Shaping a nanobody against a UPF0235 protein

The target is DSZ28_01075, a UPF0235 protein from Gammaproteobacteria, or possibly one domain of it. The site combines a strand, helices and neighbouring loops.

Target sequence: MTSLRIKVVPGASRSEIAGWLNDRLKVRVAAVPENGKANRAVEDLLSKALGISSRQVHITAGTQSPRKTVEIEGLSLLDIKNQLGANNT

Starting nanobody sequence: QVQLQESGGGLVQAGGSLRLSCAASGSISSIHLLGWYRQAPGKEREFVAGILSNGSIRYADSVKGRFTISRDNDTVYLQMNSLKPEDTAVYYCAAIVRIGGGGLALTDYWGQGTQVTVSS

Backbone model:
Amino acid sequence: MTSLRIKVVPGASRSEIAGWLNDRLKVRVAAVPENGKANRAVEDLLSKALGISSRQVHITAGTQSPRKTVEIEGLSLLDIKNQLGANNT
Amino acid sequence: QVQLQESGGGLVQAGGSLRLSCAASGSISSIHLLGWYRQAPGKEREFVAGILSNGSIRYADSVKGRFTISRDNDTVYLQMNSLKPEDTAVYYCAAIVRIGGGGLALTDYWGQGTQVTVSS
């Protein structure tokens, strides 16, 4: 289980992983900031980006905040950084 | 701009095997993940297996040790062994594709689906 800190920008024109600011992954989602909708969009984007089941991606803190903590099953932080396009920034 | 053609579904007894194929064509250089999802009646579509563009291979826990994904150029295969009735679903080939140039923005393309039915 790996904890990933993210910052979510809701209401974006498209969903995307926008890169890293220090240890915090910036994530844009098109979903509105209603609790549940934006959170599911984040989980969906991350699961597709990492190639894992959505059951392996859980928002565990900050459900009402743009600054969230996500628990990722089955991948190390290094695995996550290698796969989320850190080399595209 | 990605077209996916699936084949290989069918009816098989529990404990049996099937091999699915999916040929990808079109703008395939931007594929981030190529793999398989499935949807059983009354359930949400779920991830099964995929190959990431960096070569990493992923499996859902429910299929680990029984299913093997492989890729030959633009074709992805799913070897399904030790099939159980719970594996009964429509299996979809999926291409998760990068769009844009600055961040990792993704869109997805789906095949038509192929039925896999495992009888007990």

Residues are numbered sequentially along each chain, without an antibody numbering scheme. All structures and binding effects here are computed rather than measured, and may be mistaken. Each round mutates the binder and is compared with the best design so far.

Can you tell me how binding shifts, if at all, with L104N and D108Y in CDR3?

Prediction: It shifts sharply downward. L104 hydrogen-bonds backbone to backbone with target I17 and rests against it, while D108 forms a salt bridge with target K48. The variant has no reliable pose, and either mutation could be responsible.

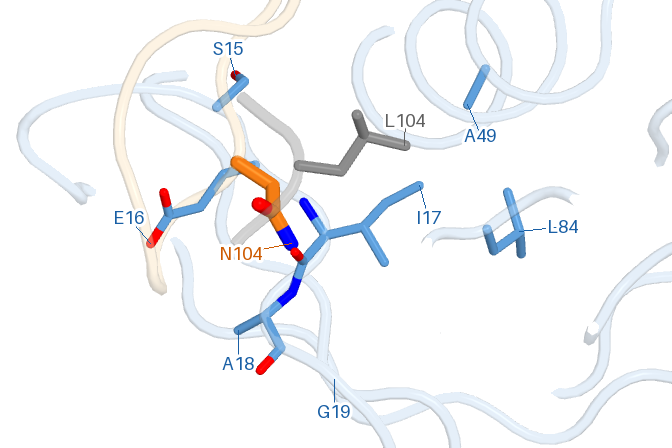
L104N is overlaid on the earlier pose near target I17, with the old side chain gray, the new one orange and target residues blue. Throughout, dashed lines are the polar contacts of just the one model drawn; the text counts only contacts that most of the models share.

How is the favourability of binding affected by H32Y in CDR1 with G103T in CDR3?

Prediction: It goes up. Like histidine, Y32 lies against target A49 and hydrogen-bonds to its backbone, but it also bonds to target Q83. Where glycine hardly touched, T103 hydrogen-bonds to target E16 and contacts A18. Binder L33 loosens from target G51. Either new hydroxyl may help, and both mutations stay.

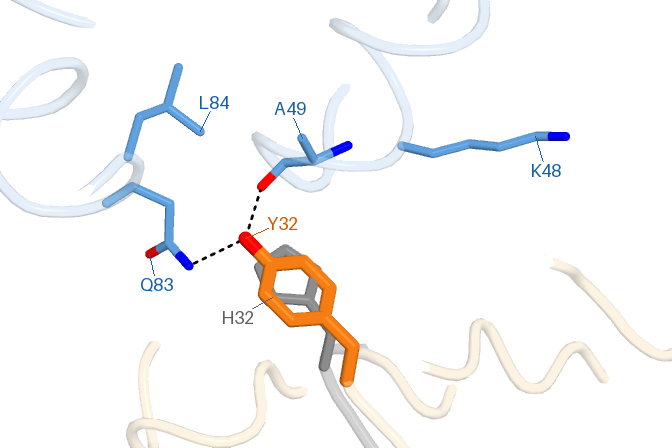
H32Y is shown with target A49 and Q83.

Assume L33R in CDR1 and L104I are introduced. Is binding expected to drop?

Prediction: Yes, steeply. L33 only grazes target K48 and G51, while L104 holds target I17, and the variant finds no dependable pose. Arginine near K48 might be repelled, but the pair cannot be separated.

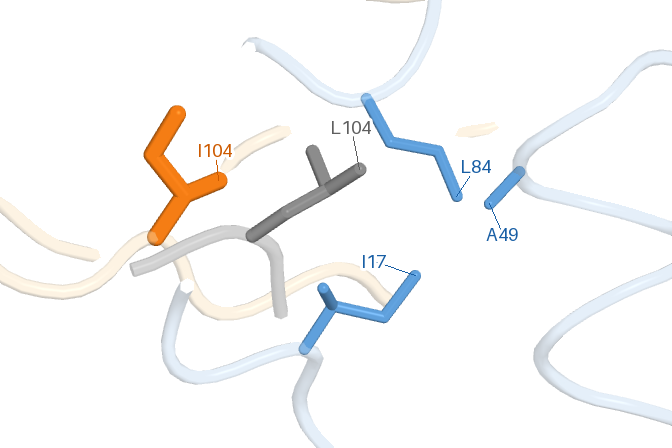
L104I is overlaid on the earlier pose near target I17, A49 and L84.

Which way does binding shift with L104R alone?

Prediction: Far downward. No convincing pose replaces leucine's contact with target I17. A long, charged side chain probably suits this nonpolar spot poorly.

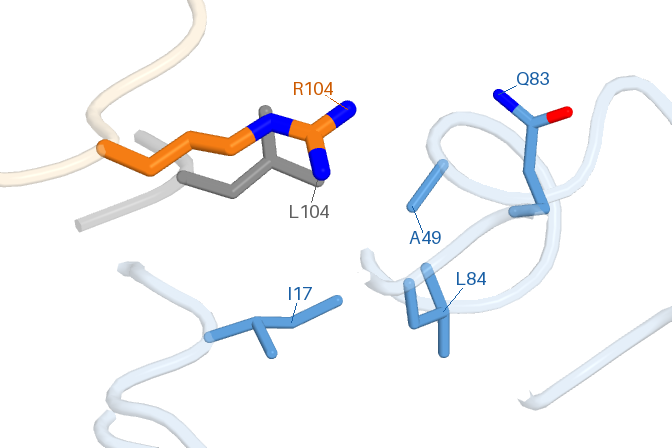
L104R is overlaid on the earlier pose near target I17 and L84.

What does R58E in CDR2 do to the favourability of binding?

Prediction: It goes down greatly. R58 hydrogen-bonds to the backbone of target L50 and lies against G51, whereas the glutamate variant has no trustworthy pose. A carboxylate cannot donate a hydrogen bond to a backbone carbonyl, which may explain the loss.

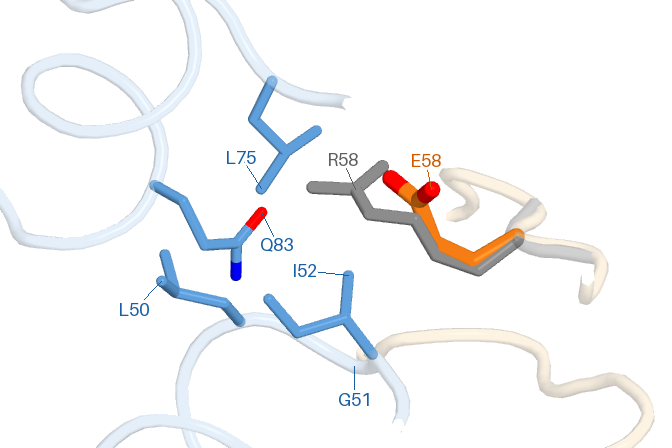
R58E is overlaid on the earlier pose near target L50 and G51.

Suppose we make N54Q in CDR2 and I99D in CDR3. Should binding drop?

Prediction: Yes, it drops. N54 hydrogen-bonds to target Q83, which the longer glutamine merely brushes. D99 forms a salt bridge with target R14, which isoleucine hardly reached, and binder D108 presses closer to target K48. These gains apparently fail to cover the pair's costs.

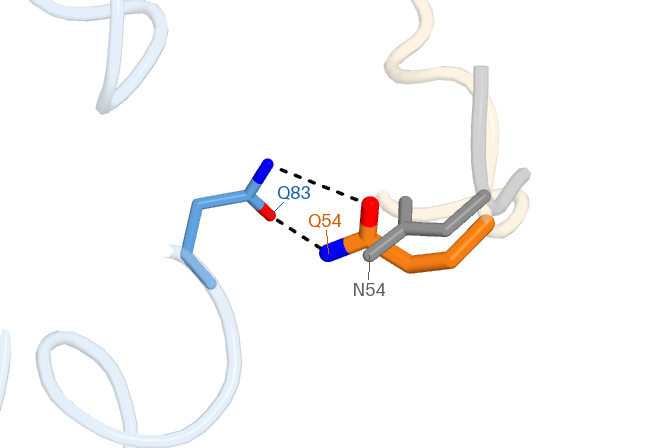
N54Q is shown with target Q83.

How does binding shift, if at all, with L104P?

Prediction: It shifts strongly downward, with no reliable pose. Proline lacks an amide hydrogen and restricts the backbone, so it may disrupt the pairing that leucine makes with target I17.

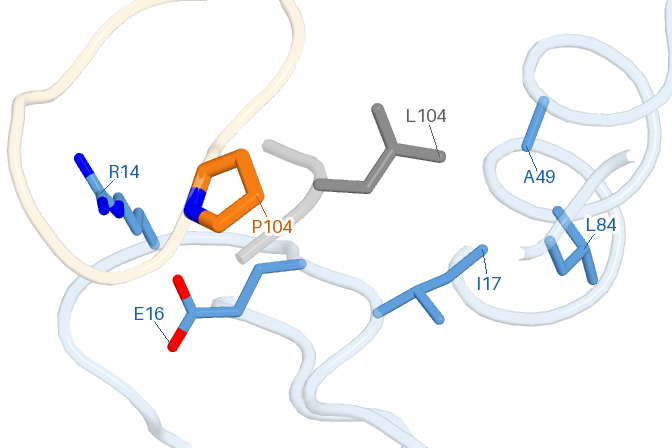
L104P is overlaid on the earlier pose near target E16 and I17.

How is the favourability of binding affected by I96F in CDR3?

Prediction: It goes up. Both side chains rest against target K48, and binder L106 actually loses contact with target A49. The contacts do not explain the gain, though an aromatic ring may cover lysine's long chain better. F96 is carried forward.

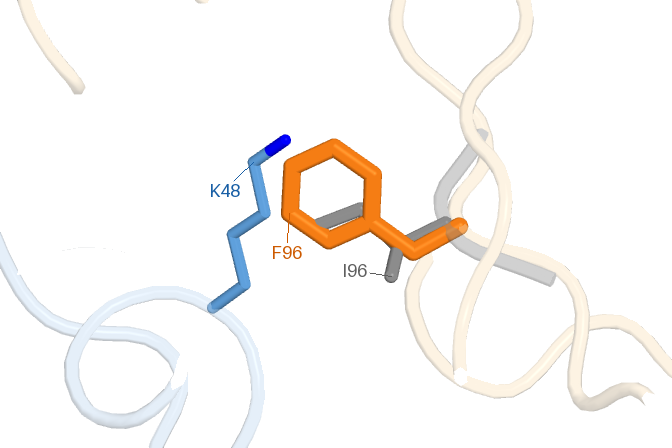
I96F is shown with target K48.

Assume Y32T and the CDR3 mutation A105S are introduced. Is binding expected to drop?

Prediction: Yes, by a wide margin. Y32 engages target A49 and Q83, and A105 sits against target R14 and E16. The variant has no dependable pose. Threonine may be too short to replace tyrosine, though the serine could also contribute.

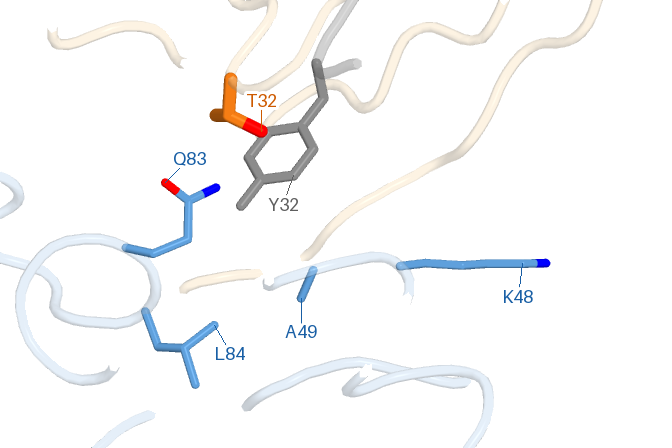
Y32T is shown with target A49 and Q83.

Can you tell me how binding shifts with R58N and F96I?

Prediction: It shifts far downward. N58 keeps the hydrogen bond to the backbone of target L50 but loses arginine's contact with G51. I96 still meets target K48, and binder L106 regains target A49. Since F96I undoes an earlier gain, asparagine cannot take all the blame.

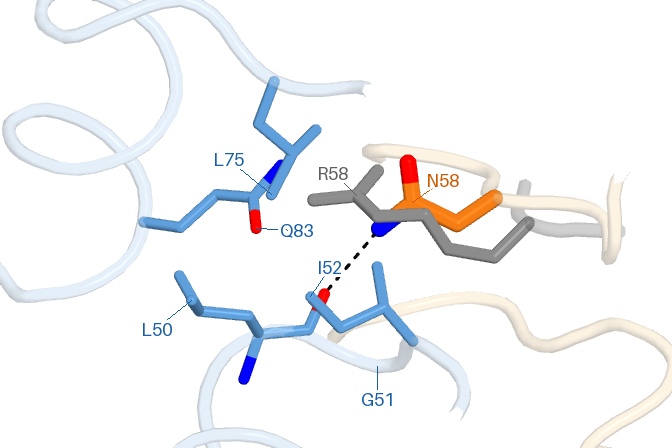
R58N is shown with target L50 and G51.

What does L104M do to the favourability of binding?

Prediction: It goes down sharply. Methionine keeps both of leucine's interactions with target I17 and adds contact with A49 and L84, while binder L106 also reaches target A49. These extra contacts leave the loss unexplained, although ordering a flexible side chain may carry a cost.

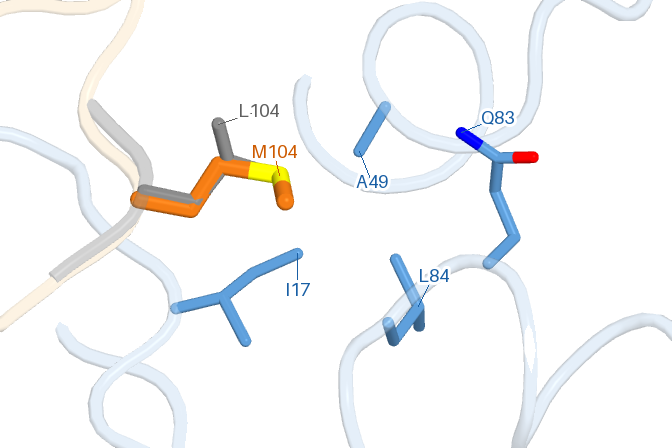
L104M is shown with target I17, A49 and L84.

Suppose L104E is introduced. Should binding drop?

Prediction: Yes, severely. Leucine's hold on target I17 gives way to no convincing pose. Burying a charge among nonpolar neighbours is probably costly, whichever its sign.

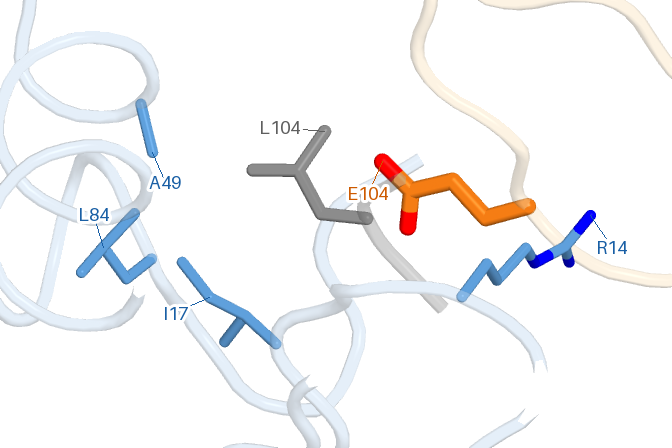
L104E is overlaid on the earlier pose near target I17, A49 and L84.

How does binding shift with R58E, now that the binder carries F96?

Prediction: It again shifts far downward. Without arginine against target L50 and G51, no trustworthy pose emerges, so F96 offers no rescue.

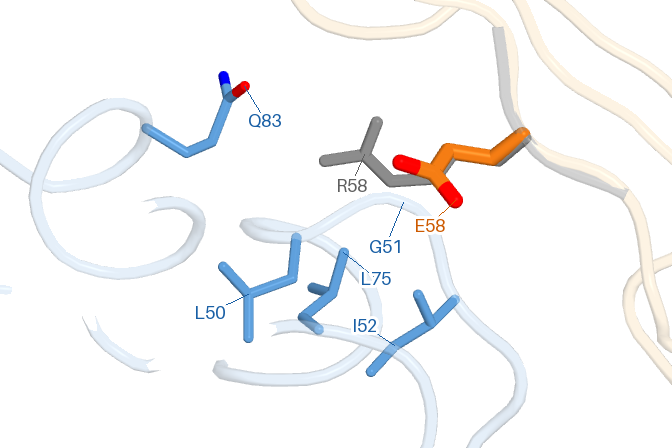
R58E is overlaid on the earlier pose near target L50, G51 and I52.

How is the favourability of binding affected by Y32F with L104A?

Prediction: It goes down greatly, and the pose is uncertain. Phenylalanine lacks the hydroxyl that presumably links Y32 to target Q83, and alanine removes most of the side chain meeting target I17. Either loss could matter.

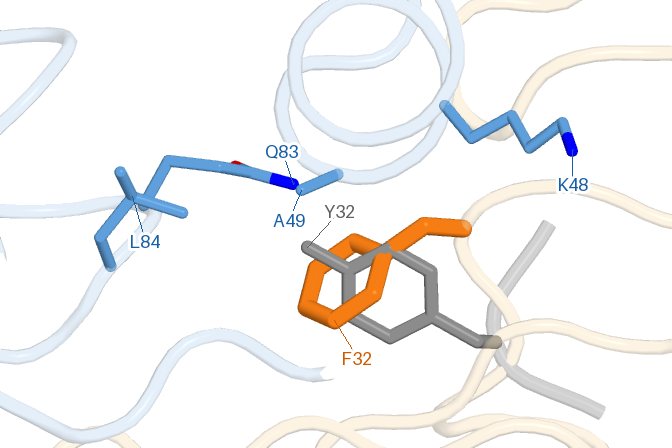
Y32F is shown with target A49 and Q83.

Assume L52H is introduced in CDR2. Is binding expected to drop?

Prediction: Yes, steeply. Leucine only skims target A49, L50, G51 and Q83, whereas histidine presses against Q83 and hydrogen-bonds to it. Binder R58 also bonds to Q83, and binder F47 gains a backbone hydrogen bond to target S53. But binder Y32 and N54 lose their bonds to Q83, and R58 leaves target G51. Histidine seems to displace a better arrangement.

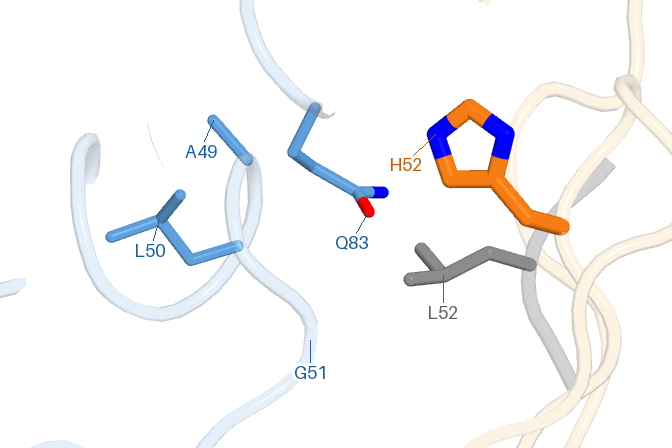
L52H is shown with target L50 and Q83.

Which way does binding shift with R58T and the CDR3 mutation R98K?

Prediction: Strongly downward. T58 hydrogen-bonds to the backbone of target G51, giving up arginine's bond to L50. Neither residue at binder position 98 touches the target steadily, so the shortened 58 is the likelier cause.

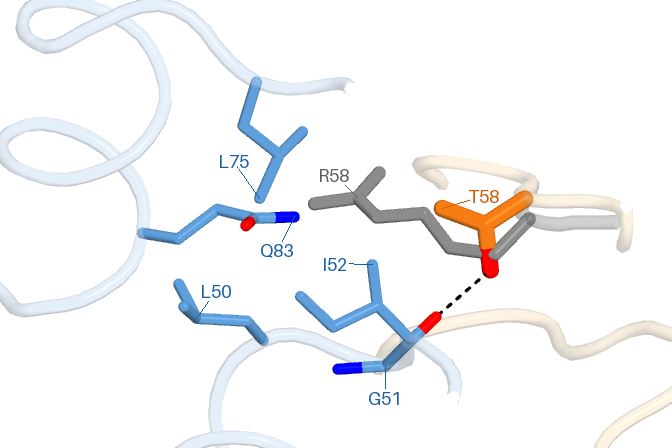
R58T is shown with target L50 and G51.

What do G100S and L104I, both in CDR3, do to the favourability of binding?

Prediction: It goes up. S100 hydrogen-bonds to target R14, which glycine only grazed. I104 keeps the backbone bond with target I17, while its side chain shifts contact from I17 to L84. Both are kept, though neither earns separate credit. Isoleucine is evidently acceptable here, which casts suspicion on L33R in the earlier pairing, although the rest of the binder also differs.

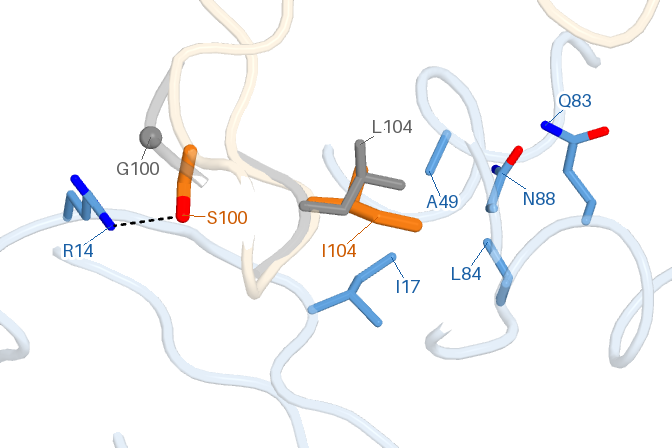
G100S and L104I are shown with target R14, I17 and L84.

Suppose we make R58M and the CDR3 mutation L106F. Should binding drop?

Prediction: Yes, heavily. Methionine loses arginine's hydrogen bond and scarcely reaches target L50 and G51. F106 extends leucine's contact with target K48 to L45 and A49, and binder T103 and I104 settle against target I17. However, binder Y32 and N54 release target Q83, and binder A105 leaves target R14. Either mutation could drive this rearrangement.

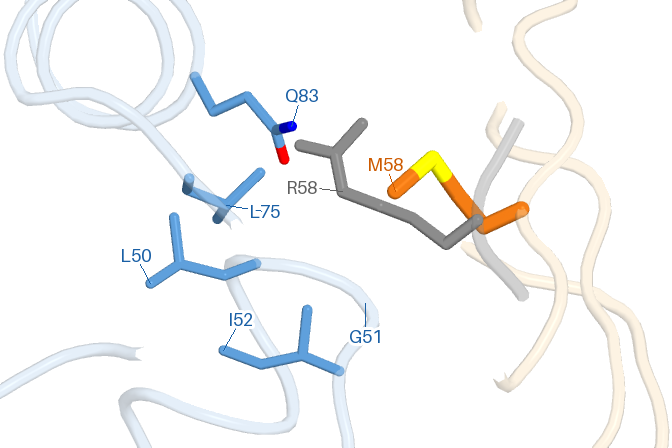
R58M is shown with target L50 and G51.

The best design overall carries H32Y, I96F, G100S, G103T and L104I. It is predicted to bind far better than the start, with a confidently modelled interface.

Final sequence: QVQLQESGGGLVQAGGSLRLSCAASGSISSIYLLGWYRQAPGKEREFVAGILSNGSIRYADSVKGRFTISRDNDTVYLQMNSLKPEDTAVYYCAAFVRISGGTIALTDYWGQGTQVTVSS

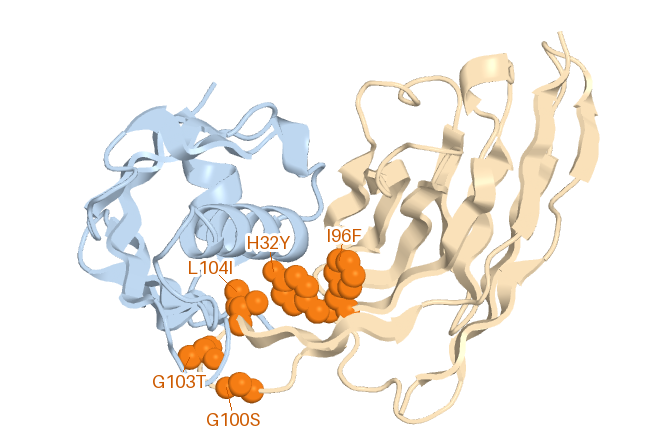
The final complex has the target in pale blue, the binder in pale orange and the mutated side chains as orange spheres.

So what does this target want? Along its strand, the predictions favor a binder backbone paired with I17 and a branched, nonpolar leucine or isoleucine at 104. Nearby, the favored design uses small hydroxyl residues, S100 and T103, to meet target R14 and E16, with A105 alongside. Around target K48, the predictions favor aromatic F96, accompanied by L106 and the D108 salt bridge.

They also favor Y32 and N54 bonding to target Q83, and a long hydrogen-bond donor, R58, reaching the backbone of target L50. In the binder's framework, F47 covers target G51, I52 and S53, and E46 pairs with target R55.

The predictions argue against charge, proline or methionine at binder position 104, histidine at 52, and every tested replacement of R58. Added contacts alone are a poor guide, especially when they displace the existing bonds to target Q83.